The binder covered a largely hydrophobic surface on an IS4 family transposase from Bradyrhizobium, formed mainly by the loop at the start of the chain shown and the helix that follows it. Aromatic and aliphatic side chains made up most of this patch, with arginines among them.

Target sequence, possibly a single domain of the protein: MFCISWRVLRLTMLNRVAPEASPKLALTHTEIAMLDRLIGGASHRRCRPGTLASYLTKLARLAGYLARAGDPPPGNVVIWRGLSRLTDIELGAEIVAAGNVGN

Starting design, a 90-residue minibinder: SDEELKAVVDRIVKLLKNGDKEEAIKIFEAYVKKNGISEDSFEKFMMAMFNIALKEAAKRSGSKAPISEEELSAMLDFMQIFFELVKKNQ

Backbone model:
């Protein structure tokens, strides 16, 4: 079965050719903001802040990727798991916000 | 086979360099309908296309300017067509 999604493939290809590019090319404003809140300032090796690579590393950390020195960039499975978790967290936050409004 | 896929890739590359996008799409779809394609082979195909598109963009802007984010997005949108063909035919 062909399991890879276009979104995962797009993210991994873009990271290979343009890791210094803006995360906005591949992630929504909301996803970027959520990653900043969930994986704040924690350092790992030498990804420059504000780059696509830095946000894909944050995404991978949601999936349990440790980002050790010398580790290769996160692969498709790790990115897919991170996206799934981010989507679930985003949905949960939206549900809580809607319930809190109570209109 | 790998040899058949490589020949198809080489032909698609030439067509894309000539701007024959529709013919490249047709040839790829015919290959996938007949043979299928593994995820690994498809990823390699997509990276090859992306690298060629980047080289062609560099020629247009000279060797100094980085590719714009808008051009990167447009390249990826075009490449999505090939992804959708694989999903449709597998």
């Amino acid at each position: 079965m062909f399991c890879i999604s276009w979104r995962v493939l797009r993210l991994t290809m873009l990271n290979r050719v343009a890791p210094e590019a803006s995360p906005k090319l591949a992630l929504t404003h909301t996803e970027i903001a959520m990653l900043d809140r969930l994986i704040g300032g924690a350092s790992h090796r030498r990804c420059r802040p504000g780059t696509l690579a830095s946000y894909l590393t944050k995404l991978a950390r949601l999936a349990g990727y440790l980002a050790r020195a010398g580790d290769p960039p996160p692969g498709n499975v790790v990115i897919w798991r991170g996206l799934s978790r981010l989507t679930d967290i985003e949905l949960g936050a939206e549900i809580v916000a809607a319930g809190n409004v109570g209109n | 086979s790998d040899e058949e896929l490589k020949a198809v890739v080489d032909r698609i590359v030439k067509l894309l360099k000539n701007g024959d996008k529709e013919e490249a799409i047709k040839i790829f779809e015919a290959y996938v309908k007949k043979n299928g394609i593994s995820e690994d082979s498809f990823e390699k195909f997509m990276m090859a296309m992306f690298n060629i598109a980047l080289k062609e963009a560099a020629k247009r802007s000279g060797s100094k300017a980085p590719i714009s984010e808008e051009e990167l997005s447009a390249m990826l949108d075009f490449m999505q067509i090939f992804f959708e063909l694989v999903k449709k035919n597998q």

The binder met the target through its third and fourth helices. All structures and binding changes described here were computed from predicted interfaces rather than measured. Each design was made from the best one so far, called the reference, which at first was the starting design.

## Design 1: Glu39

Binder Glu39, in helix 3, was mutated to Gln. The glutamate had packed against target Phe2 and Ile4 and hydrogen-bonded to the backbone of Cys3 and Ile4. The predicted effect on binding was neutral, and the reference stayed. Glutamine made the same contacts, suggesting that they did not require a negative charge.

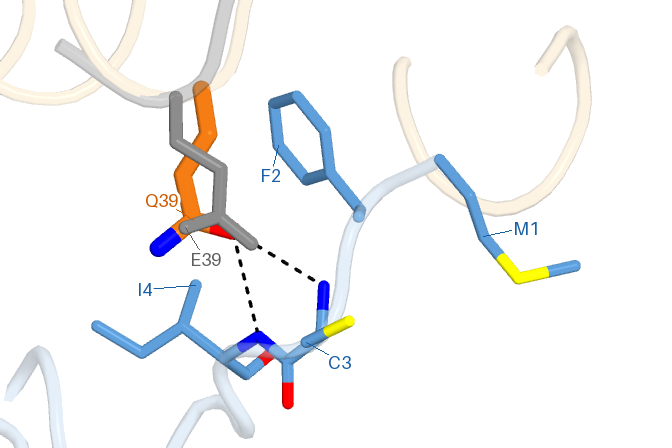
Binder Glu39 to Gln, with the old side chain gray, the new one orange, and target Met1, Phe2, Cys3 and Ile4 blue. Only one of the repeated predictions is pictured each time, with dashes for its possible hydrogen bonds; the text follows the consensus of the predictions, so the two can differ.

## Design 2: Glu69

Binder Glu69 to Asp shortened a helix 4 residue that touched target Leu25 and hydrogen-bonded to the backbone of Ser22. Predicted affinity was higher, and this design became the reference. Aspartate kept the Leu25 contact but lost the hydrogen bond, so the contacts did not explain the gain.

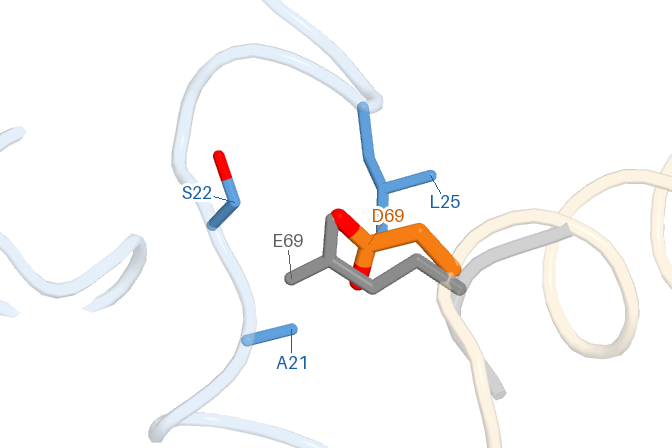
Binder Glu69 to Asp, beside target Ala21, Ser22 and Leu25.

## Design 3: Glu39, Gln80 and Phe83

This design combined Glu39 to Trp with two helix 4 mutations, Gln80 to Tyr and Phe83 to Ile. Glu39 had engaged the target's opening loop, Gln80 had hydrogen-bonded to target Trp6, and Phe83 had covered target Ile4, Ser5 and Trp6. So altered, the binder was expected to bind far less strongly, and it was set aside. It could not be placed reliably on the target, and no single mutation could be blamed.

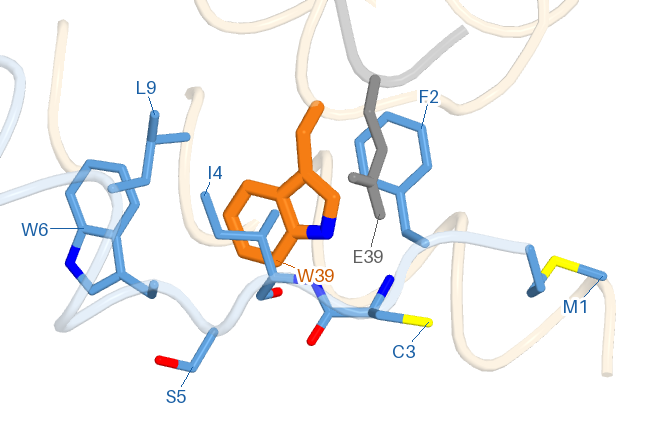
Binder Glu39 to Trp, overlaid on the reference pose near target Phe2, Cys3 and Ile4.

## Design 4: Phe42, Glu43 and Met46

Helix 3 received Phe42 to Tyr, Glu43 to Thr and Met46 to Val. Phe42 had contacted target Phe2 and Leu9, Glu43 target Leu9 and Asn76, and Met46 target Trp6 and Met13. The modelled complex appeared far less stable than the reference, which was retained. Tyr42 only grazed target Trp6, while Thr43 and Val46 touched just Met13. Lost packing and the missing hydrogen bond to target Asn76 may both have contributed.

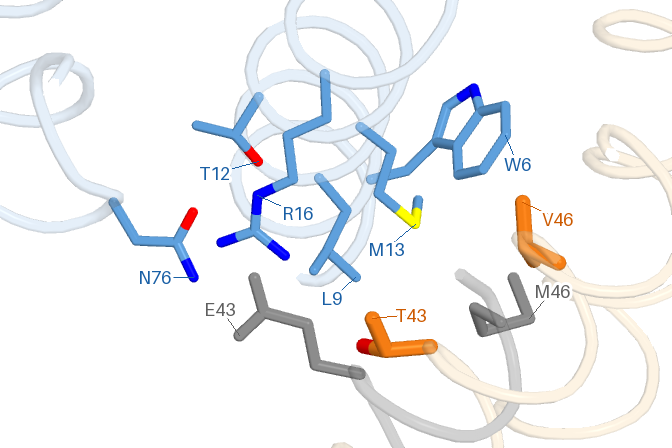
Binder Glu43 to Thr and Met46 to Val, with target Trp6, Leu9, Met13 and Asn76.

## Design 5: Phe50, Leu54 and Leu76

The mutations were Phe50 to Asn, Leu54 to Asn and Leu76 to Met. In helix 3, Phe50 had rested on target Met13, Leu14 and Val17, and Leu54 on target Val17; in helix 4, Leu76 had met target Trp6, Arg10 and Leu14. The prediction was strongly unfavorable, and the design was dropped. No dependable arrangement emerged, plausibly because small polar amides cover a hydrophobic surface poorly.

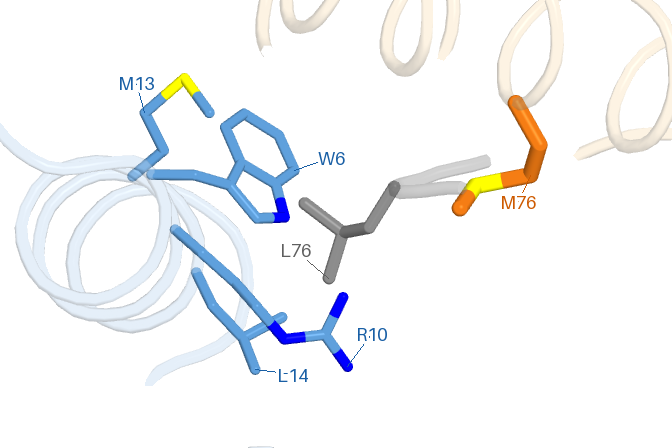
Binder Leu76 to Met, overlaid on the reference pose with target Trp6, Arg10, Met13 and Leu14.

## Design 6: Leu54, Gln80 and Gln90

Leu54 to Trp and Gln80 to Ile changed the binder residues facing target Val17 and Trp6, respectively, while Gln90 to Gly removed a terminal side chain that brushed target Met1 and Phe2. Predicted affinity was much lower, and the reference stood. The binder's placement was uncertain. Crowding by tryptophan and loss of the Gln80 hydrogen bond were possible causes that could not be separated.

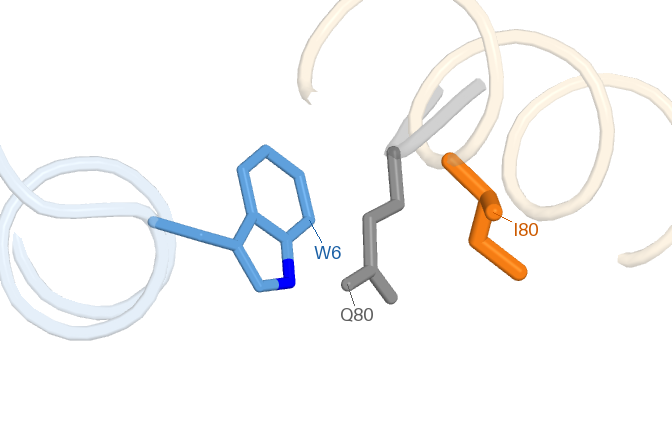
Binder Gln80 to Ile, overlaid on the reference pose beside target Trp6.

## Design 7: Glu39, Asp77 and Phe83

Glu39 to Gln returned with Asp77 to Ala and Phe83 to Trp. Glu39 and Phe83 had lain against the target's opening loop, whereas Asp77, in helix 4, scarcely reached target Arg10. This binder was expected to bind about as strongly as the reference and did not replace it. Gln39 preserved the loop contacts, and Ala77 made no lasting contact. Trp83 extended its reach to target Phe2 and Leu9, while binder Leu76 lost target Trp6. Position 83 apparently had room for a larger ring.

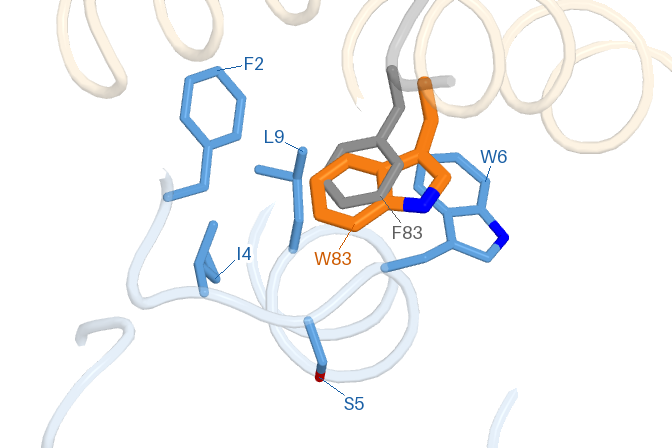
Binder Phe83 to Trp, among target Phe2, Ile4, Ser5, Trp6 and Leu9.

## Design 8: Phe83

Binder Phe83 to Val, made alone, removed the ring lying over target Ile4, Ser5 and Trp6. The computed complex appeared much less stable, so phenylalanine was kept. The variant had no well-defined binding position. Valine is hydrophobic, but it was probably too short to fill the space occupied by phenylalanine or tryptophan, and its branching suits helices poorly.

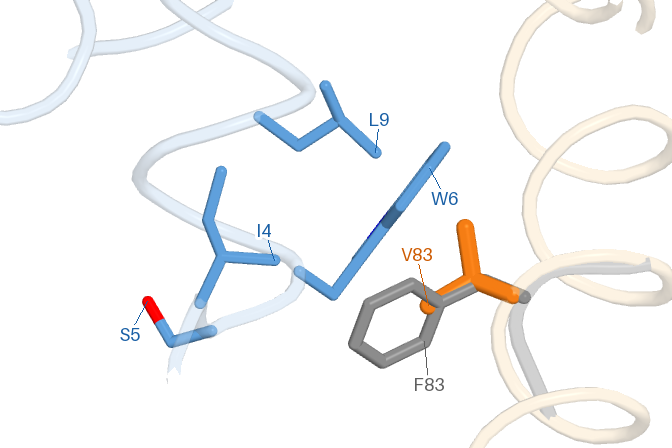
Binder Phe83 to Val, overlaid on the reference pose with target Ile4, Ser5, Trp6 and Leu9.

## Design 9: Glu39, Phe42 and Leu76

This design carried Glu39 to Asp, Phe42 to Leu and Leu76 to Phe. Glu39 had held the target's opening loop, Phe42 target Phe2 and Leu9, and Leu76 target Trp6, Arg10 and Leu14. The computed effect was very unfavorable, and none was kept. Asp39 reached only target Ile4, and Leu42 had no steady partner, although Phe76 added target Met13. The smaller side chains may have loosened the hold on the loop, but a cost from the larger one could not be excluded.

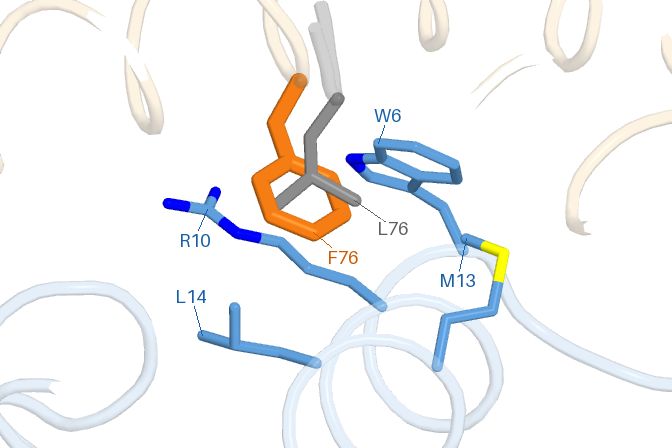
Binder Leu76 to Phe, facing target Trp6, Arg10, Met13 and Leu14.

## Design 10: Phe50

Binder Phe50 to Lys replaced the ring against target Met13, Leu14 and Val17. Predicted affinity fell far below that of the reference, which remained. No trustworthy placement was found. Lysine probably sacrificed broad nonpolar packing while introducing a charge that was costly to bury.

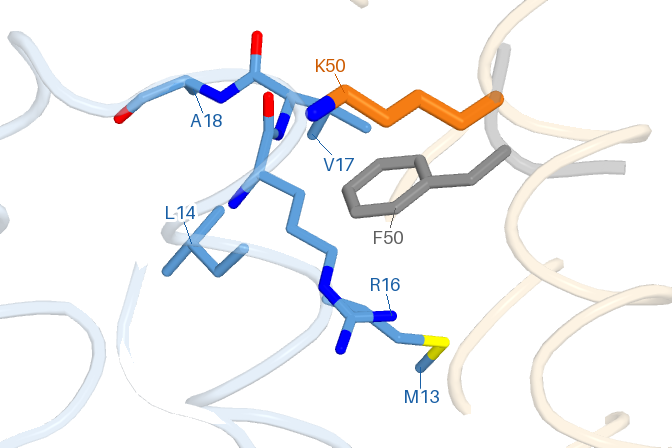
Binder Phe50 to Lys, overlaid on the reference pose near target Met13, Leu14 and Val17.

## Design 11: Glu29, Glu39 and Met46

Glu29 to Asp, Glu39 to Gln and Met46 to Phe were made together. Glu29, in helix 2, had no persistent target contact; Glu39 engaged the target's opening loop, and Met46 lay against target Trp6 and Met13. The resulting binder was predicted to bind more strongly and became the reference, with Asp69 still in place.

Asp29 stayed out of contact, Gln39 kept its packing without the backbone hydrogen bonds, and Phe46 took over methionine's partners. Elsewhere, binder Glu43 gained target Met13, binder Met79 gained target Trp6, and binder Lys87 hydrogen-bonded to the backbone of target Phe2. Binder Met47 lost target Arg16, and binder Phe50 lost target Met13 and Leu14. A rigid ring at position 46 may have fitted better, but no design isolated its contribution.

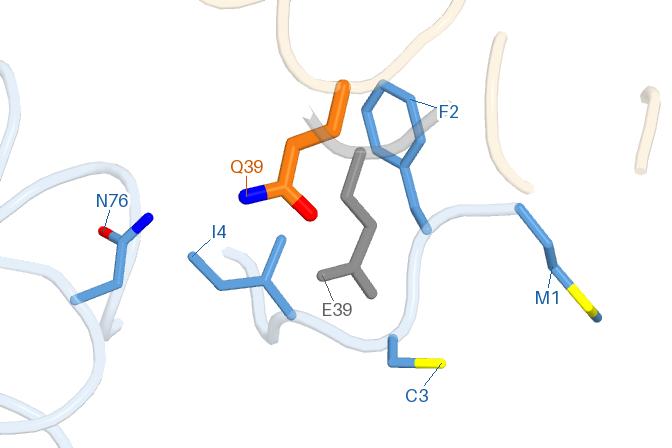
Binder Glu39 to Gln, with target Phe2, Cys3, Ile4 and Asn76.

## Design 12: Glu43

Binder Glu43 was mutated to Trp. In the new reference, it packed against target Leu9 and Met13, formed a salt bridge with Arg16 and hydrogen-bonded to Asn76. With tryptophan, the modelled complex appeared far less stable, and the mutation was discarded. Its geometry was unresolved. The bulky, uncharged ring probably could not replace the carboxylate's polar interactions, which threonine had also lacked in design 4.

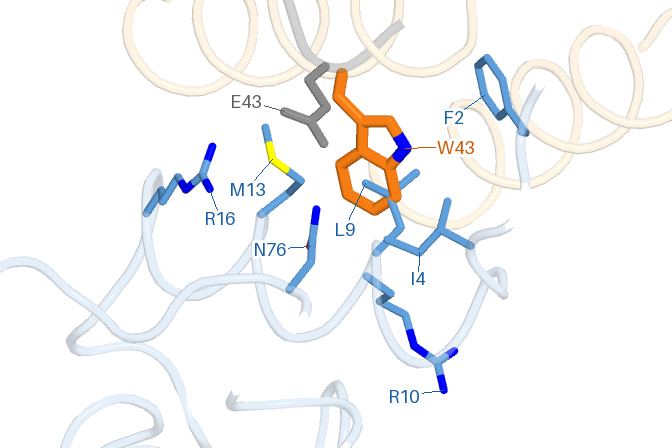
Binder Glu43 to Trp, overlaid on the reference pose with target Leu9, Met13, Arg16 and Asn76.

## Design 13: Gln80

Binder Gln80 to Glu added a charge to a residue that now touched target Trp6 without a hydrogen bond. The predicted effect was neutral, leaving the reference unchanged. Glutamate maintained the contact, presumably because it has nearly the same shape as glutamine.

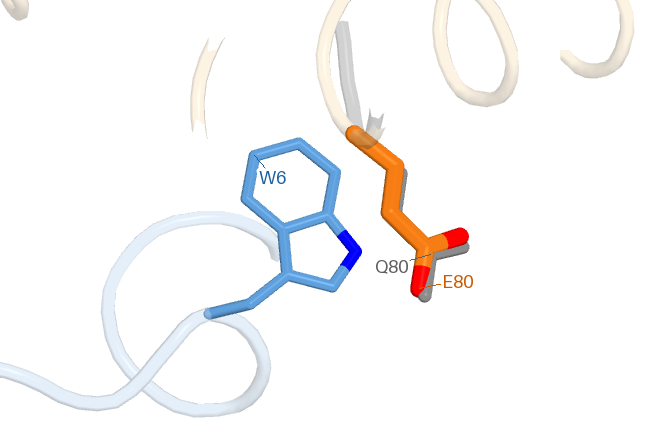
Binder Gln80 to Glu, beside target Trp6.

## Design 14: Ile67, Ser73 and Gln80

Gln80 to Glu, opposite target Trp6, was combined with Ile67 to Leu and Ser73 to Ala. Ile67, in a binder loop, had no steady target partner, and Ser73, in helix 4, skimmed target Leu25. Predicted affinity was similar, and the reference was kept. Contacts at these positions were unchanged, consistent with conservative substitutions made mostly at the margin of the interface.

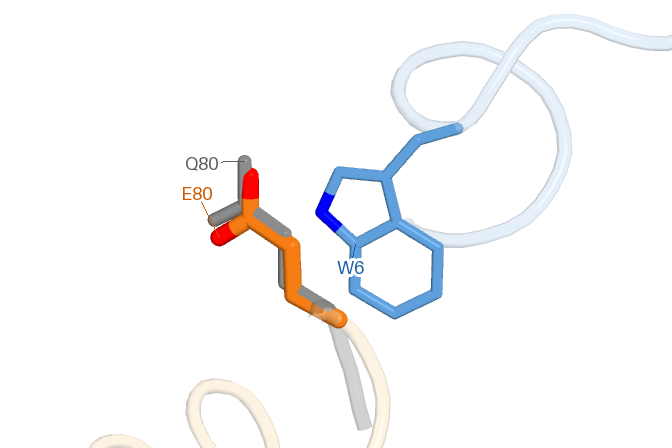
Binder Gln80 to Glu in the combined design, with target Trp6.

## Design 15: Phe50

Binder Phe50 to His exchanged the ring that now rested only on target Val17. This binder was expected to bind much more weakly and was not adopted. Its position on the target could not be established. Together with the lysine result, this suggested that the site needed a hydrophobic side chain, and that a smaller, polar aromatic ring was insufficient.

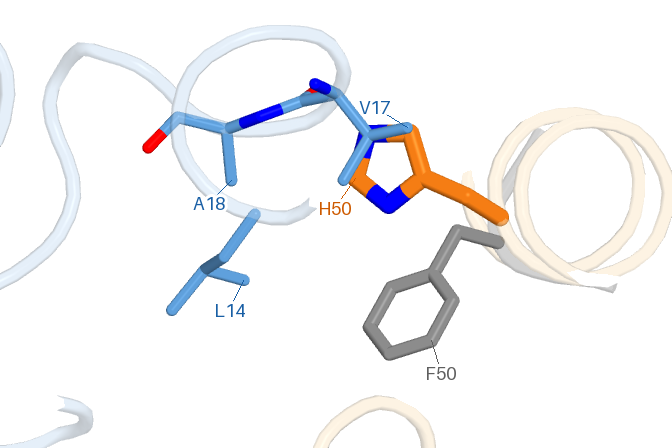
Binder Phe50 to His, overlaid on the reference pose near target Leu14, Val17 and Ala18.

## Design 16: Phe42, Met79 and Phe83

The mutations were Phe42 to Tyr, Met79 to Glu and Phe83 to Met. Both phenylalanines had touched target Phe2 and Leu9, Phe83 also spanned target Ile4 through Trp6, and Met79, in helix 4, met target Trp6. The predicted complex appeared far less stable, and the reference held. The binder shifted: Tyr42 met target Phe2 and Trp6, Glu79 formed a salt bridge with target Arg10, and Met83 moved to target Met1 and Phe2. Binder Gln39 lost its packing on the loop. The new ion pair apparently did not compensate for the disrupted hydrophobic fit.

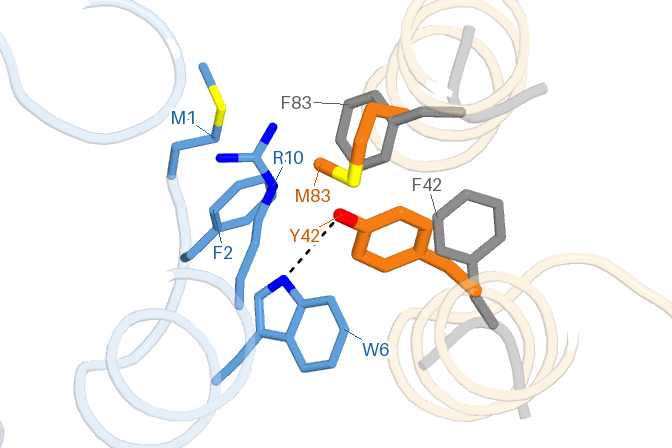
Binder Phe83 to Met and Phe42 to Tyr, with the old binder overlaid on the new pose near target Met1, Phe2, Trp6 and Arg10.

## The resulting binder

Design 11 was the best overall. It differed from the start by Glu29 to Asp, Glu39 to Gln, Met46 to Phe and Glu69 to Asp, and was predicted to bind more strongly through a confidently modelled interface.

Final sequence: SDEELKAVVDRIVKLLKNGDKEEAIKIFDAYVKKNGISQDSFEKFFMAMFNIALKEAAKRSGSKAPISDEELSAMLDFMQIFFELVKKNQ

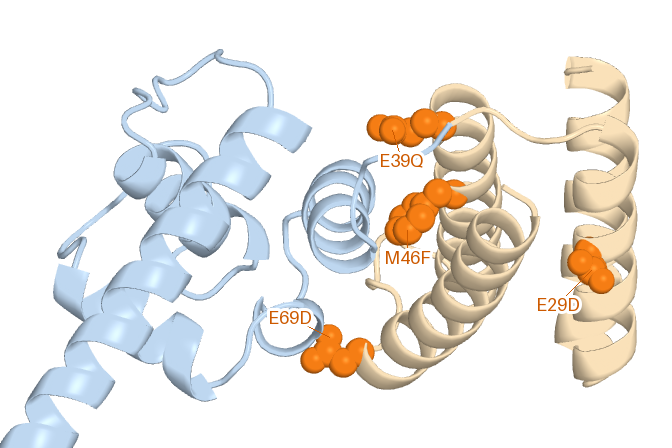
The whole final complex, with the target pale blue, the binder pale orange and side chains that differ from the start as orange spheres.

The predictions favored a hydrophobic binder face built around large rings: Phe42 against target Phe2 and Leu9, Phe46 against target Trp6 and Met13, Phe50 against target Val17, and Phe or Trp at position 83 across the target's opening loop. Single mutations supported this most directly at positions 50 and 83; the evidence for 42 and 46, and for the neighboring nonpolar Leu54, Leu76 and Met79, came only from combinations. Among polar binder positions, the predictions favored Glu43 facing target Arg16 and Asn76, preferred Asp to Glu at 69, and accepted either Glu or Gln at 39 and 80. They argued against a polar or charged residue at 50, a small branched one at 83, and a bulky ring in place of the carboxylate at 43.